# An antibody Fv against Rickettsia prowazekii RP756

An exposed helical aspartate, ringed by hydrogen bonds from the antibody's heavy chain, marked the centre of the site on RP756, an uncharacterized protein from Rickettsia prowazekii. Further acidic residues lay along the same helix, and a strand ran beside it.

Target sequence: MPIVTVTLNNKSFQLYCNNGDEEKVLSLADKLNDKIAEIKLSSPTASFDLLLVMASLNAQAEIAILTEKLYKNGFQNNNHEEEKFAETLTTIASYLENLARKMEK

Starting Fv: VH: QVQLVQSGAEVKKPGSSVKVSCKASGGNFDSYAYSWVRQAPGQGLEYLGWINVSDGDTKYNEKFKGRVTITADKSTSTAYMELSSLRSEDTAVYYCARGHSGSGSDRLSLPYWGQGTMVTVSS VL: DVVMTQSPLSLPVTLGQPASISCRSSQSIVDDKGNNSLYWFQQRPGQSPRRLIYKASFRNSGVPDRFSGSGSGTDFTLKISRVEAEDVGVYYCMQIFNDIATFGQGTKLEIK

In silico complex, binder last:
Amino acid sequence: MPIVTVTLNNKSFQLYCNNGDEEKVLSLADKLNDKIAEIKLSSPTASFDLLLVMASLNAQAEIAILTEKLYKNGFQNNNHEEEKFAETLTTIASYLENLARKMEK
Amino acid sequence: QVQLVQSGAEVKKPGSSVKVSCKASGGNFDSYAYSWVRQAPGQGLEYLGWINVSDGDTKYNEKFKGRVTITADKSTSTAYMELSSLRSEDTAVYYCARGHSGSGSDRLSLPYWGQGTMVTVSS
Amino acid sequence: DVVMTQSPLSLPVTLGQPASISCRSSQSIVDDKGNNSLYWFQQRPGQSPRRLIYKASFRNSGVPDRFSGSGSGTDFTLKISRVEAEDVGVYYCMQIFNDIATFGQGTKLEIK
């Protein structure tokens, strides 16, 4: 399994990914890193743990919004794009859960 | 979403200098390396160099060493490229581009691009 | 120091037909992990470049699956299985095996 290095709030993490998913992981990490910086502007004294919690909650809220849009539009699981989208969401949730576990005290 | 917004077009005389800005919005400016690439009219892409914002490290294409300076201002989330001793051959569109937050070549692999800045050098 | 040579430089193609663009490096651009430090970019008329292919063979998100990259070491290929009108533009390969990238000359894809 290949390893990609990502930087989140000036801290580096080595992440395992499926072969061929390196670009997807890098792009998702960039988005997360940028979201953390945005949250930090409104919460400048927040710890890295709190920033991760807030970013994770934002990600869950976005998933809920997107899932509701898919439901209202009648989008079904028999669509290849829907399947790829669901895989992306699962990947995000997995990485966020692993980060949260590493920060637990 | 990250956006790289560059300064407006410039017309310069030979022998002068130009400084192009690249403002990053919607992202963590300090986490990334920023690269500069140019394209003369009807020509291909030519790499100029990069700055790693977190530590200020820079590297330049040897062709432009001594004439190009790349800097960053963390307080305004803006990267700059200055090219001195301008010649008519320096007429080009100048692009900034941002790498990934990772390490190694991923920091220089250019997934995000600015809109470009036309610099015209004419007498 | 690493020279990237593209061929052809001009590529007229009939809509719906395949296209193939070659890129050759003057030396191996395989890193210590076995990755090809090669990237493909598309530049549509009047637009900034857009990265299509990461590390020789992996499509960026949002790139149609009719685009594929292959090759290793010094010889690389970008293929478009069925050319569409929106594929018009110039295609560049780029290496970053060392700290300074170099681009190929570009391949202009046009519809016949």

Structures and outcomes were computed rather than measured, with each substitution's effect inferred from how a structure prediction model rated the interface. Antibody residues are marked heavy or light and are numbered sequentially along each chain, not by an antibody scheme.

## 1. Heavy N28Y+S31H+D106F

This combination was predicted to impair binding. In the starting design, heavy Asn28 and Ser31 hydrogen-bonded to target Asn33, and heavy Asp106 lay against target Leu26. With rings at all three positions, the Fv could not be placed reliably, so the contacts offered no explanation. The start remained the incumbent.

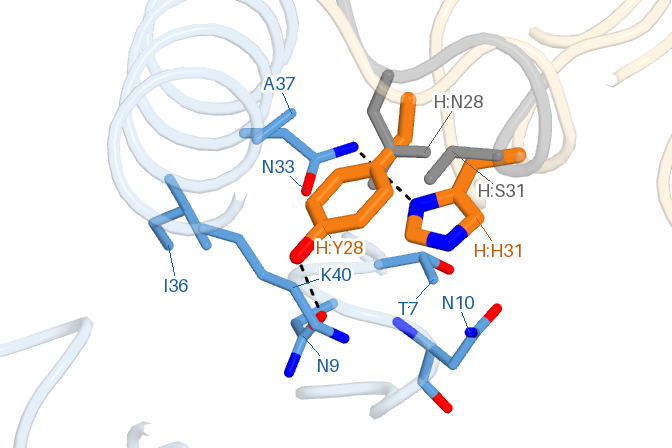
Heavy N28Y+S31H near target Asn33 and Ala37, with old side chains in gray, new ones in orange and target residues in blue. The close-ups each come from a single predicted structure, whose polar contacts are dashed; the discussion ignores those that don't recur across predictions.

## 2. Heavy H100Y+S101K and light Y54D

Predicted affinity decreased sharply. Heavy His100 and Ser101 had hydrogen-bonded to the central aspartate, target Asp30, while light Tyr54 covered target Glu22, Glu23 and Leu26. An aspartate beside those glutamates may have been repelled, but the new pose was too uncertain to tell.

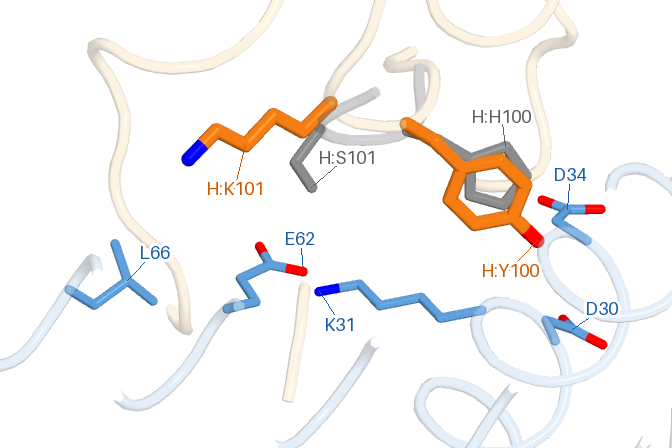
Heavy H100Y+S101K with target Asp30, Lys31 and Asp34, the old binder superposed on the new pose.

## 3. Heavy G27K+N28Y and light S61Y

These substitutions were predicted to impair binding severely. Heavy Gly27 had only grazed target Asp34 and Ala37, as light Ser61 had target Glu23 and Lys24. Larger side chains here or at heavy 28 may have fitted poorly, though no dependable pose emerged to show it.

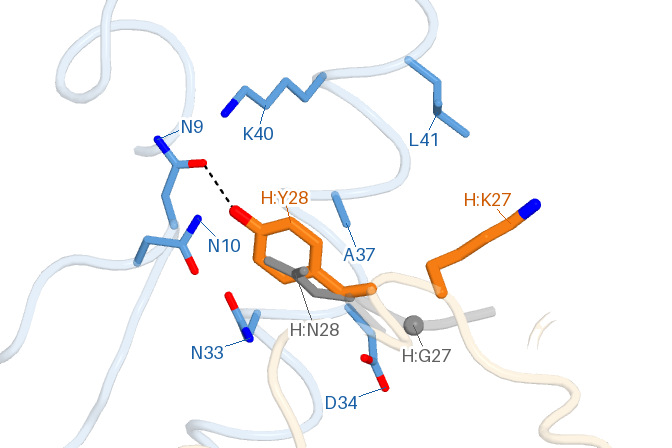
Heavy G27K+N28Y near target Asn33, Asp34 and Ala37.

## 4. Heavy H100F+S103I+D106Y

A large decrease in predicted affinity followed. Phenylalanine cannot supply the hydrogen bond that heavy His100 made to target Asp30. However, heavy Ser103 on target Thr5 and heavy Asp106 on target Leu26 changed too, and the uncertain placement left the cause open.

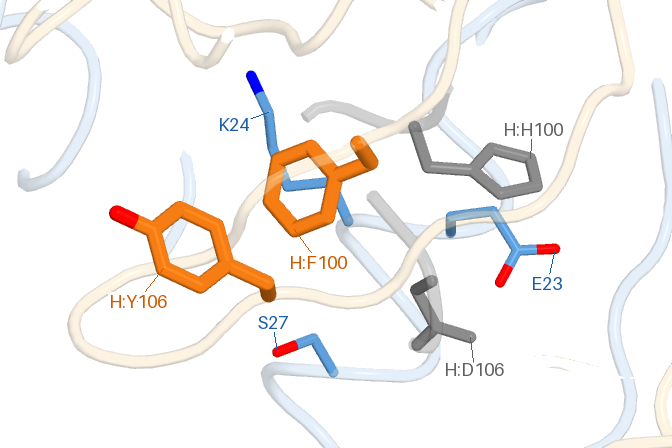
Heavy H100F+D106Y with target Glu23, Lys24 and Ser27, the old binder superposed on the new pose.

## 5. Heavy N28S

Predicted affinity increased, and this variant became the incumbent. Serine gave up the asparagine's hydrogen bond to target Asn33 and its contact with target Ala37, keeping only the backbone bond to target Asp34. Lost contacts do not explain a gain, but a smaller residue may have let CDR-H1 sit more comfortably against the helix.

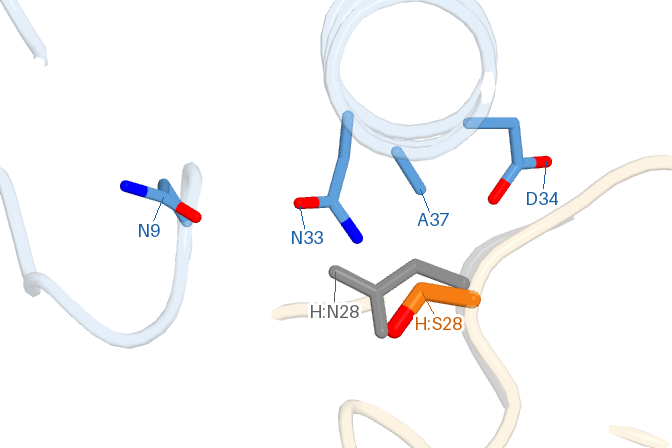
Heavy N28S beside target Asn33, Asp34 and Ala37.

## 6. Heavy S28A and light N60I+S61E

Together these were predicted to improve binding, and all three were carried forward. Heavy Ala28 kept the backbone bond to target Asp34. Light Ile60 rested on target Glu23 as the asparagine had, and light Arg51 now packed there too. At light 61, glutamate exchanged serine's hydrogen bonds to target Glu23 for a salt bridge with target Lys24. That charge pairing plausibly helped, although it was not tested alone.

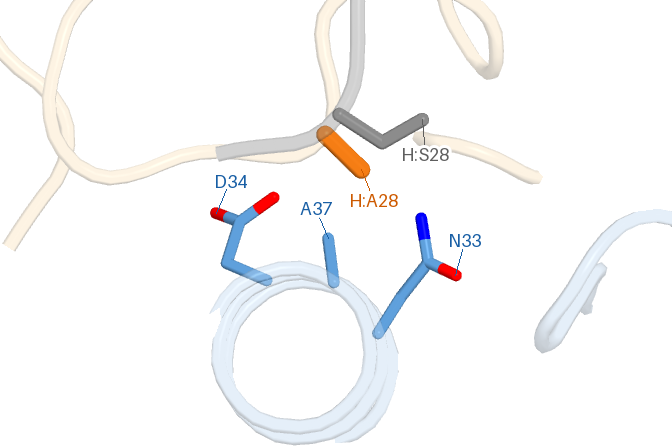
Heavy S28A beside target Asn33, Asp34 and Ala37.

## 7. Heavy S101N+S103N and light F58Y

Relative to the new incumbent, predicted affinity decreased. Heavy Asn101 lost serine's side-chain hydrogen bond to target Asp30, and heavy Tyr112 stopped packing against that aspartate. Heavy Asn103 and light Tyr58 kept their predecessors' contacts with target Thr5 and Gly20, respectively. Light Glu61 also came near the like charge of target Glu81, so the cost could have had several sources.

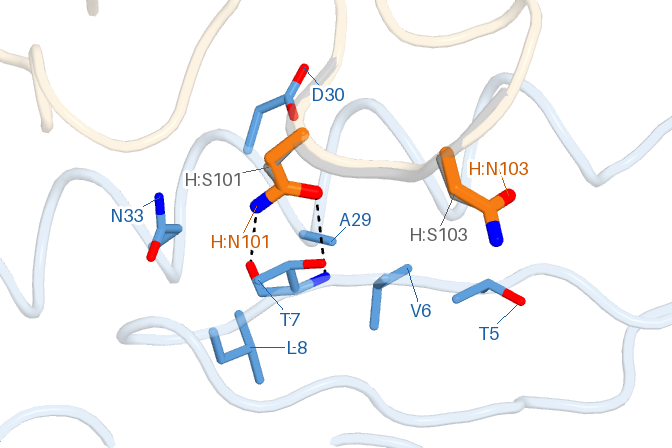
Heavy S101N+S103N with target Thr5, Thr7 and Asp30.

## 8. Heavy A28N+S31E and light E61S

This variant was predicted to impair binding greatly. Heavy Glu31 kept the hydrogen bond to target Asn33 and reached target Asn10, but light Ser61 forfeited the salt bridge to target Lys24. Heavy Asn28 again touched target Ala37, while heavy Tyr32 lost some of its hold on target Asp30 and Asp34. Reversing two substitutions from the improved variants probably contributed, which made heavy S31E hard to judge.

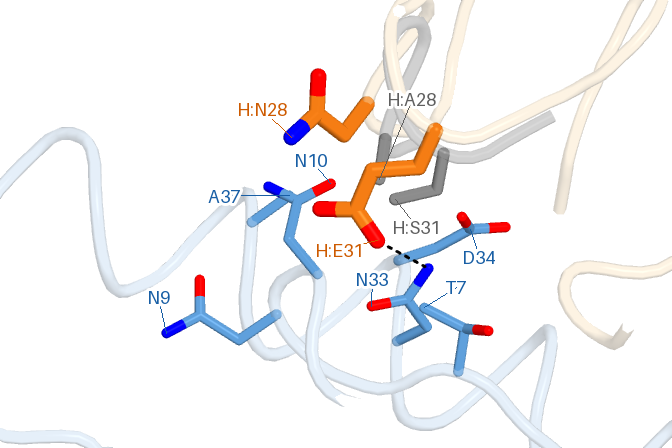
Heavy A28N+S31E near target Asn10, Asn33 and Ala37.

## 9. Heavy G26K+Y32R+R98N

Predicted affinity decreased steeply. Heavy Asn98 no longer reached target Asp34, and heavy Arg32 took over that salt bridge, at the expense of the tyrosine's hydrogen bonds to target Asn33 and the Asp30 backbone. Heavy Lys26 merely brushed target Glu38. Keeping a positive charge opposite target Asp34 was apparently no replacement for the original tyrosine and arginine.

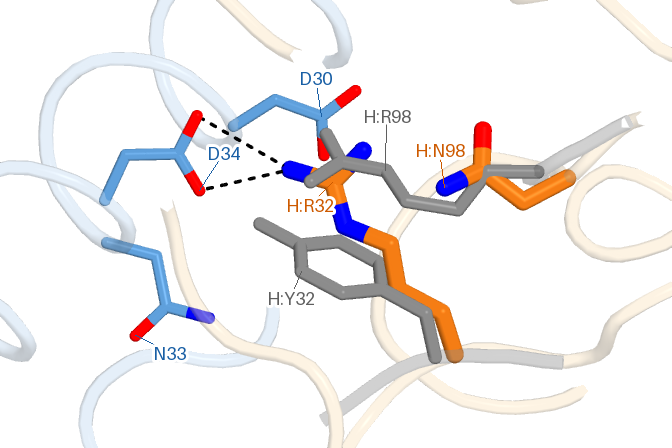
Heavy Y32R+R98N with target Asp30, Asn33 and Asp34.

## 10. Heavy A28S

Predicted affinity was essentially unchanged, and alanine stayed. Either residue bonded to target Asp34 through its backbone, so the hydroxyl seemed to add nothing. By implication, the gain in variant 6 came from the light-chain pair.

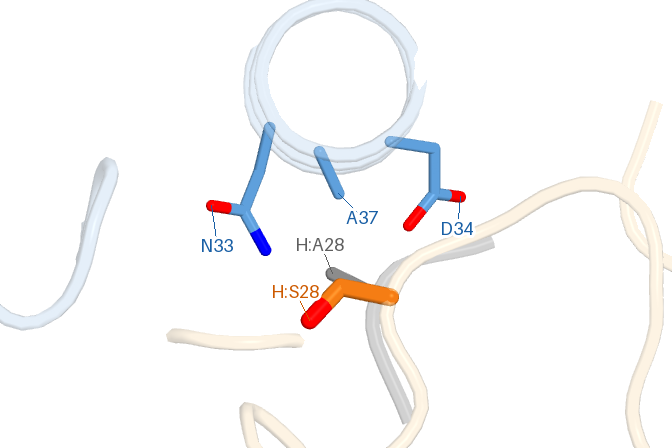
Heavy A28S beside target Asn33, Asp34 and Ala37.

## 11. Heavy S101A

This substitution was predicted to leave binding about the same, and the incumbent stood. Alanine lost serine's contacts with target Thr7 and its side-chain bond to target Asp30, retaining the backbone bond to the latter. Meanwhile heavy Tyr32 settled onto target Asp30, and heavy His100 engaged target Glu23 and Ser27. These gains along the helix may have offset the losses.

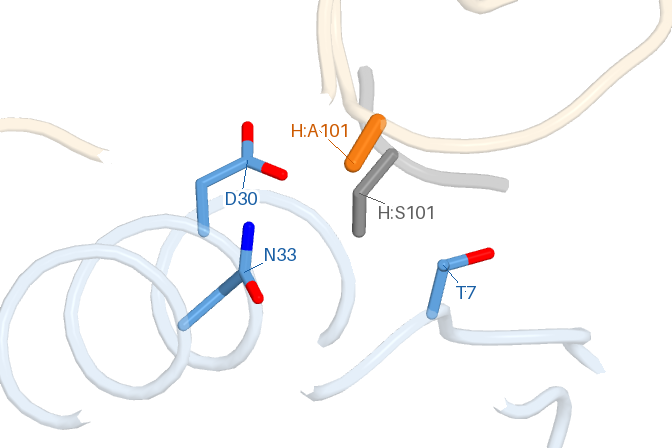
Heavy S101A with target Thr7, Asp30 and Asn33.

## 12. Heavy G27S+G102L+S103N

Here predicted affinity decreased. Heavy Ser27 remained peripheral, while heavy Leu102 and Asn103 added hydrogen bonds to the target strand at Thr7 and Thr5. Heavy Ser101, however, lost a backbone bond to target Thr7, and heavy Tyr112 let go of target Asp30, suggesting that the loop had shifted unfavorably.

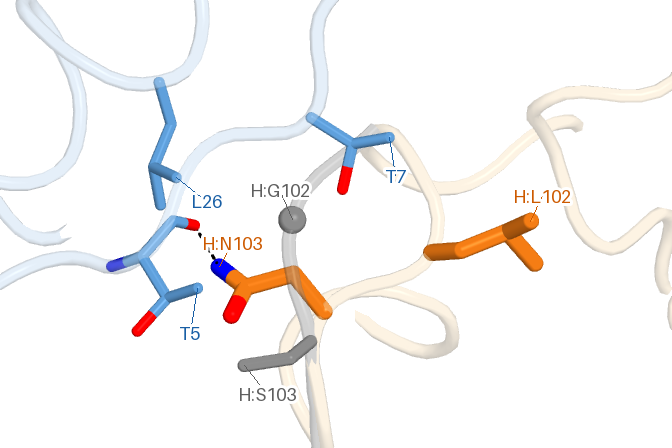
Heavy G102L+S103N with target Thr5, Thr7 and Leu26, the old binder superposed on the new pose.

## 13. Light Y54N

On its own, this framework substitution was predicted to impair binding. Tyrosine had spread across target Glu22, Glu23 and Leu26, whereas asparagine offered just a hydrogen bond to Glu23. A ring can cover both a leucine and the methylene stems of glutamates, and that broad contact appeared to be worth more than the polar one.

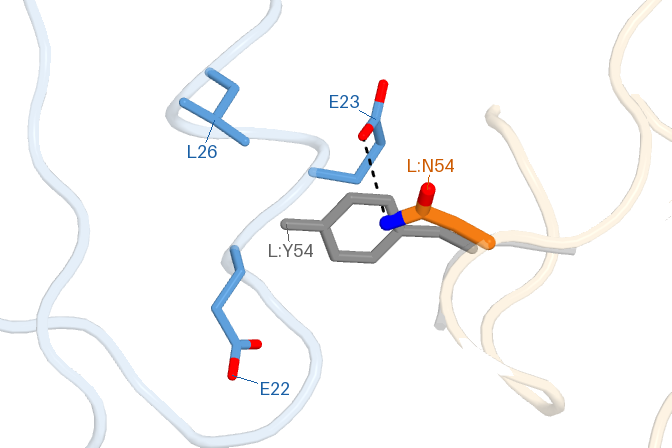
Light Y54N with target Glu22, Glu23 and Leu26.

## 14. Heavy G102W

Tryptophan decreased predicted affinity. It lay against target Thr5 and Val6, which glycine had only skimmed, and heavy Ser103 gained a main-chain bond to target Thr5. Yet heavy Ser101 and Tyr112 suffered the same losses as in variant 12. Both results suggested that the loop needed glycine's small size or flexibility more than extra contact with the strand.

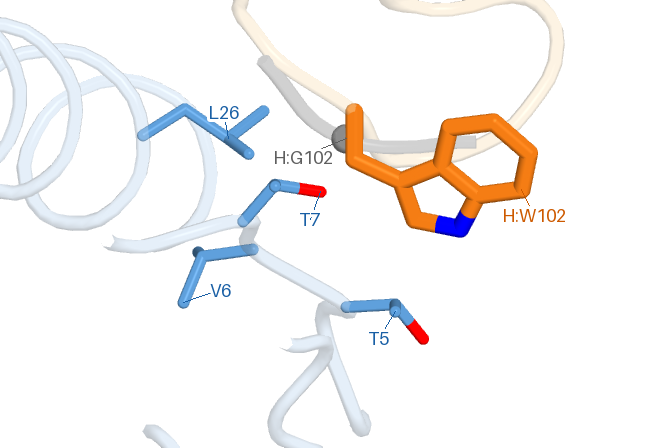
Heavy G102W with target Thr5, Val6, Thr7 and Leu26.

## 15. Heavy S101A+D106Y and light S37L

This set was predicted to improve binding and became the incumbent. Where heavy Asp106 had touched only target Leu26, tyrosine extended over target Glu22 and Glu23 as well, removing a negative charge from an acidic neighborhood. Heavy Ala101 behaved much as in variant 11, where it was neutral, and light 37 made no persistent target contact before or after.

The tyrosine was the likeliest contributor, though an indirect effect of light Leu37 could not be excluded. Aromatics at heavy 106 had also appeared in variants 1 and 4, so any benefit seemed to depend on the surrounding sequence.

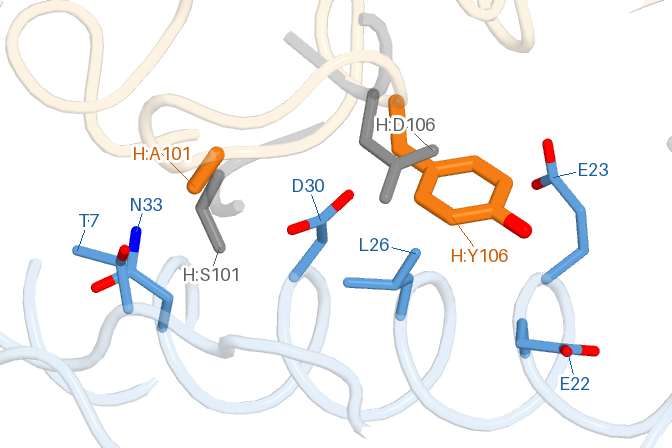
Heavy S101A+D106Y with target Glu22, Glu23, Leu26 and Asp30.

## 16. Heavy G26N+Y32N+Y106K

Predicted affinity decreased markedly. None of the new residues held a steady contact with the target. Heavy Asn32 abandoned the tyrosine's network with target Asp30, Asn33 and Asp34, and heavy Lys106 formed no salt bridge despite the nearby glutamates. Losing the two rings probably explained the drop, but their shares could not be separated.

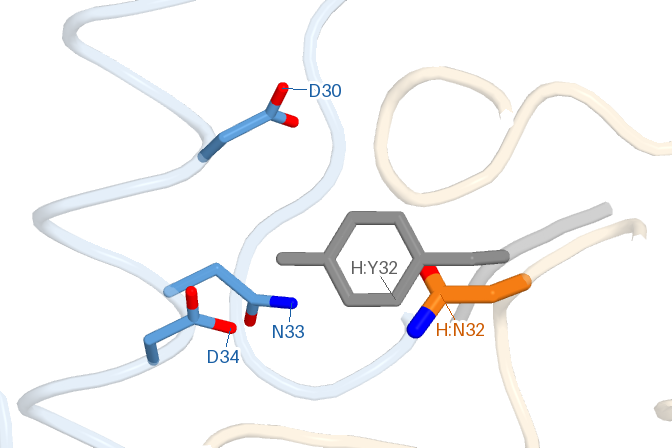
Heavy Y32N with target Asp30, Asn33 and Asp34.

## The final design and what the target wants

Variant 15 was the best overall, with predicted affinity far above that of the start and a confidently modelled interface. It carried heavy N28A+S101A+D106Y and light S37L+N60I+S61E.

Final Fv: VH: QVQLVQSGAEVKKPGSSVKVSCKASGGAFDSYAYSWVRQAPGQGLEYLGWINVSDGDTKYNEKFKGRVTITADKSTSTAYMELSSLRSEDTAVYYCARGHAGSGSYRLSLPYWGQGTMVTVSS VL: DVVMTQSPLSLPVTLGQPASISCRSSQSIVDDKGNNLLYWFQQRPGQSPRRLIYKASFRIEGVPDRFSGSGSGTDFTLKISRVEAEDVGVYYCMQIFNDIATFGQGTKLEIK

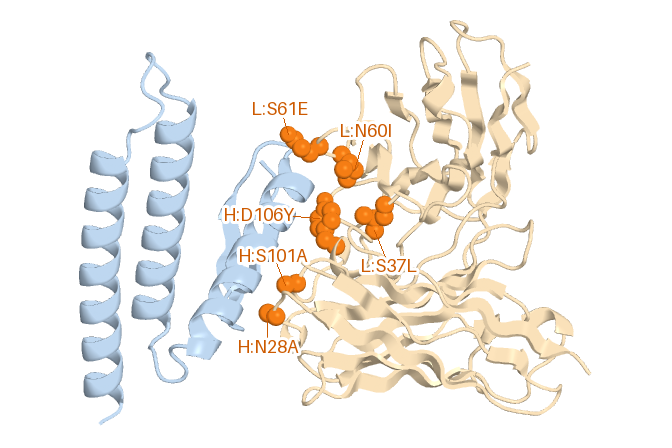
The final complex, with the target in pale blue, the binder in pale orange and side chains that differ from the start as orange spheres.

The predictions favored a binder that followed the target's acidic helix. Around target Asp30, Asn33 and Asp34, that meant rings able to hydrogen-bond, heavy Tyr32 and His100, alongside the salt bridge from heavy Arg98, although these were only ever replaced in combinations. Over target Glu22, Glu23 and Leu26, it meant broad aromatic cover from light Tyr54 and probably heavy Tyr106, with light Arg51 and Lys55 pairing the charges. Light Ile60 and Glu61 were favored as a pair near target Glu23 and Lys24.

Elsewhere the predictions preferred small residues: alanine or serine at heavy 28 and 101, and glycine at heavy 102. They argued against adding bulk at heavy 102 to reach the strand, and against trading the interface tyrosines for short polar or charged side chains, even when the new charge complemented the target's.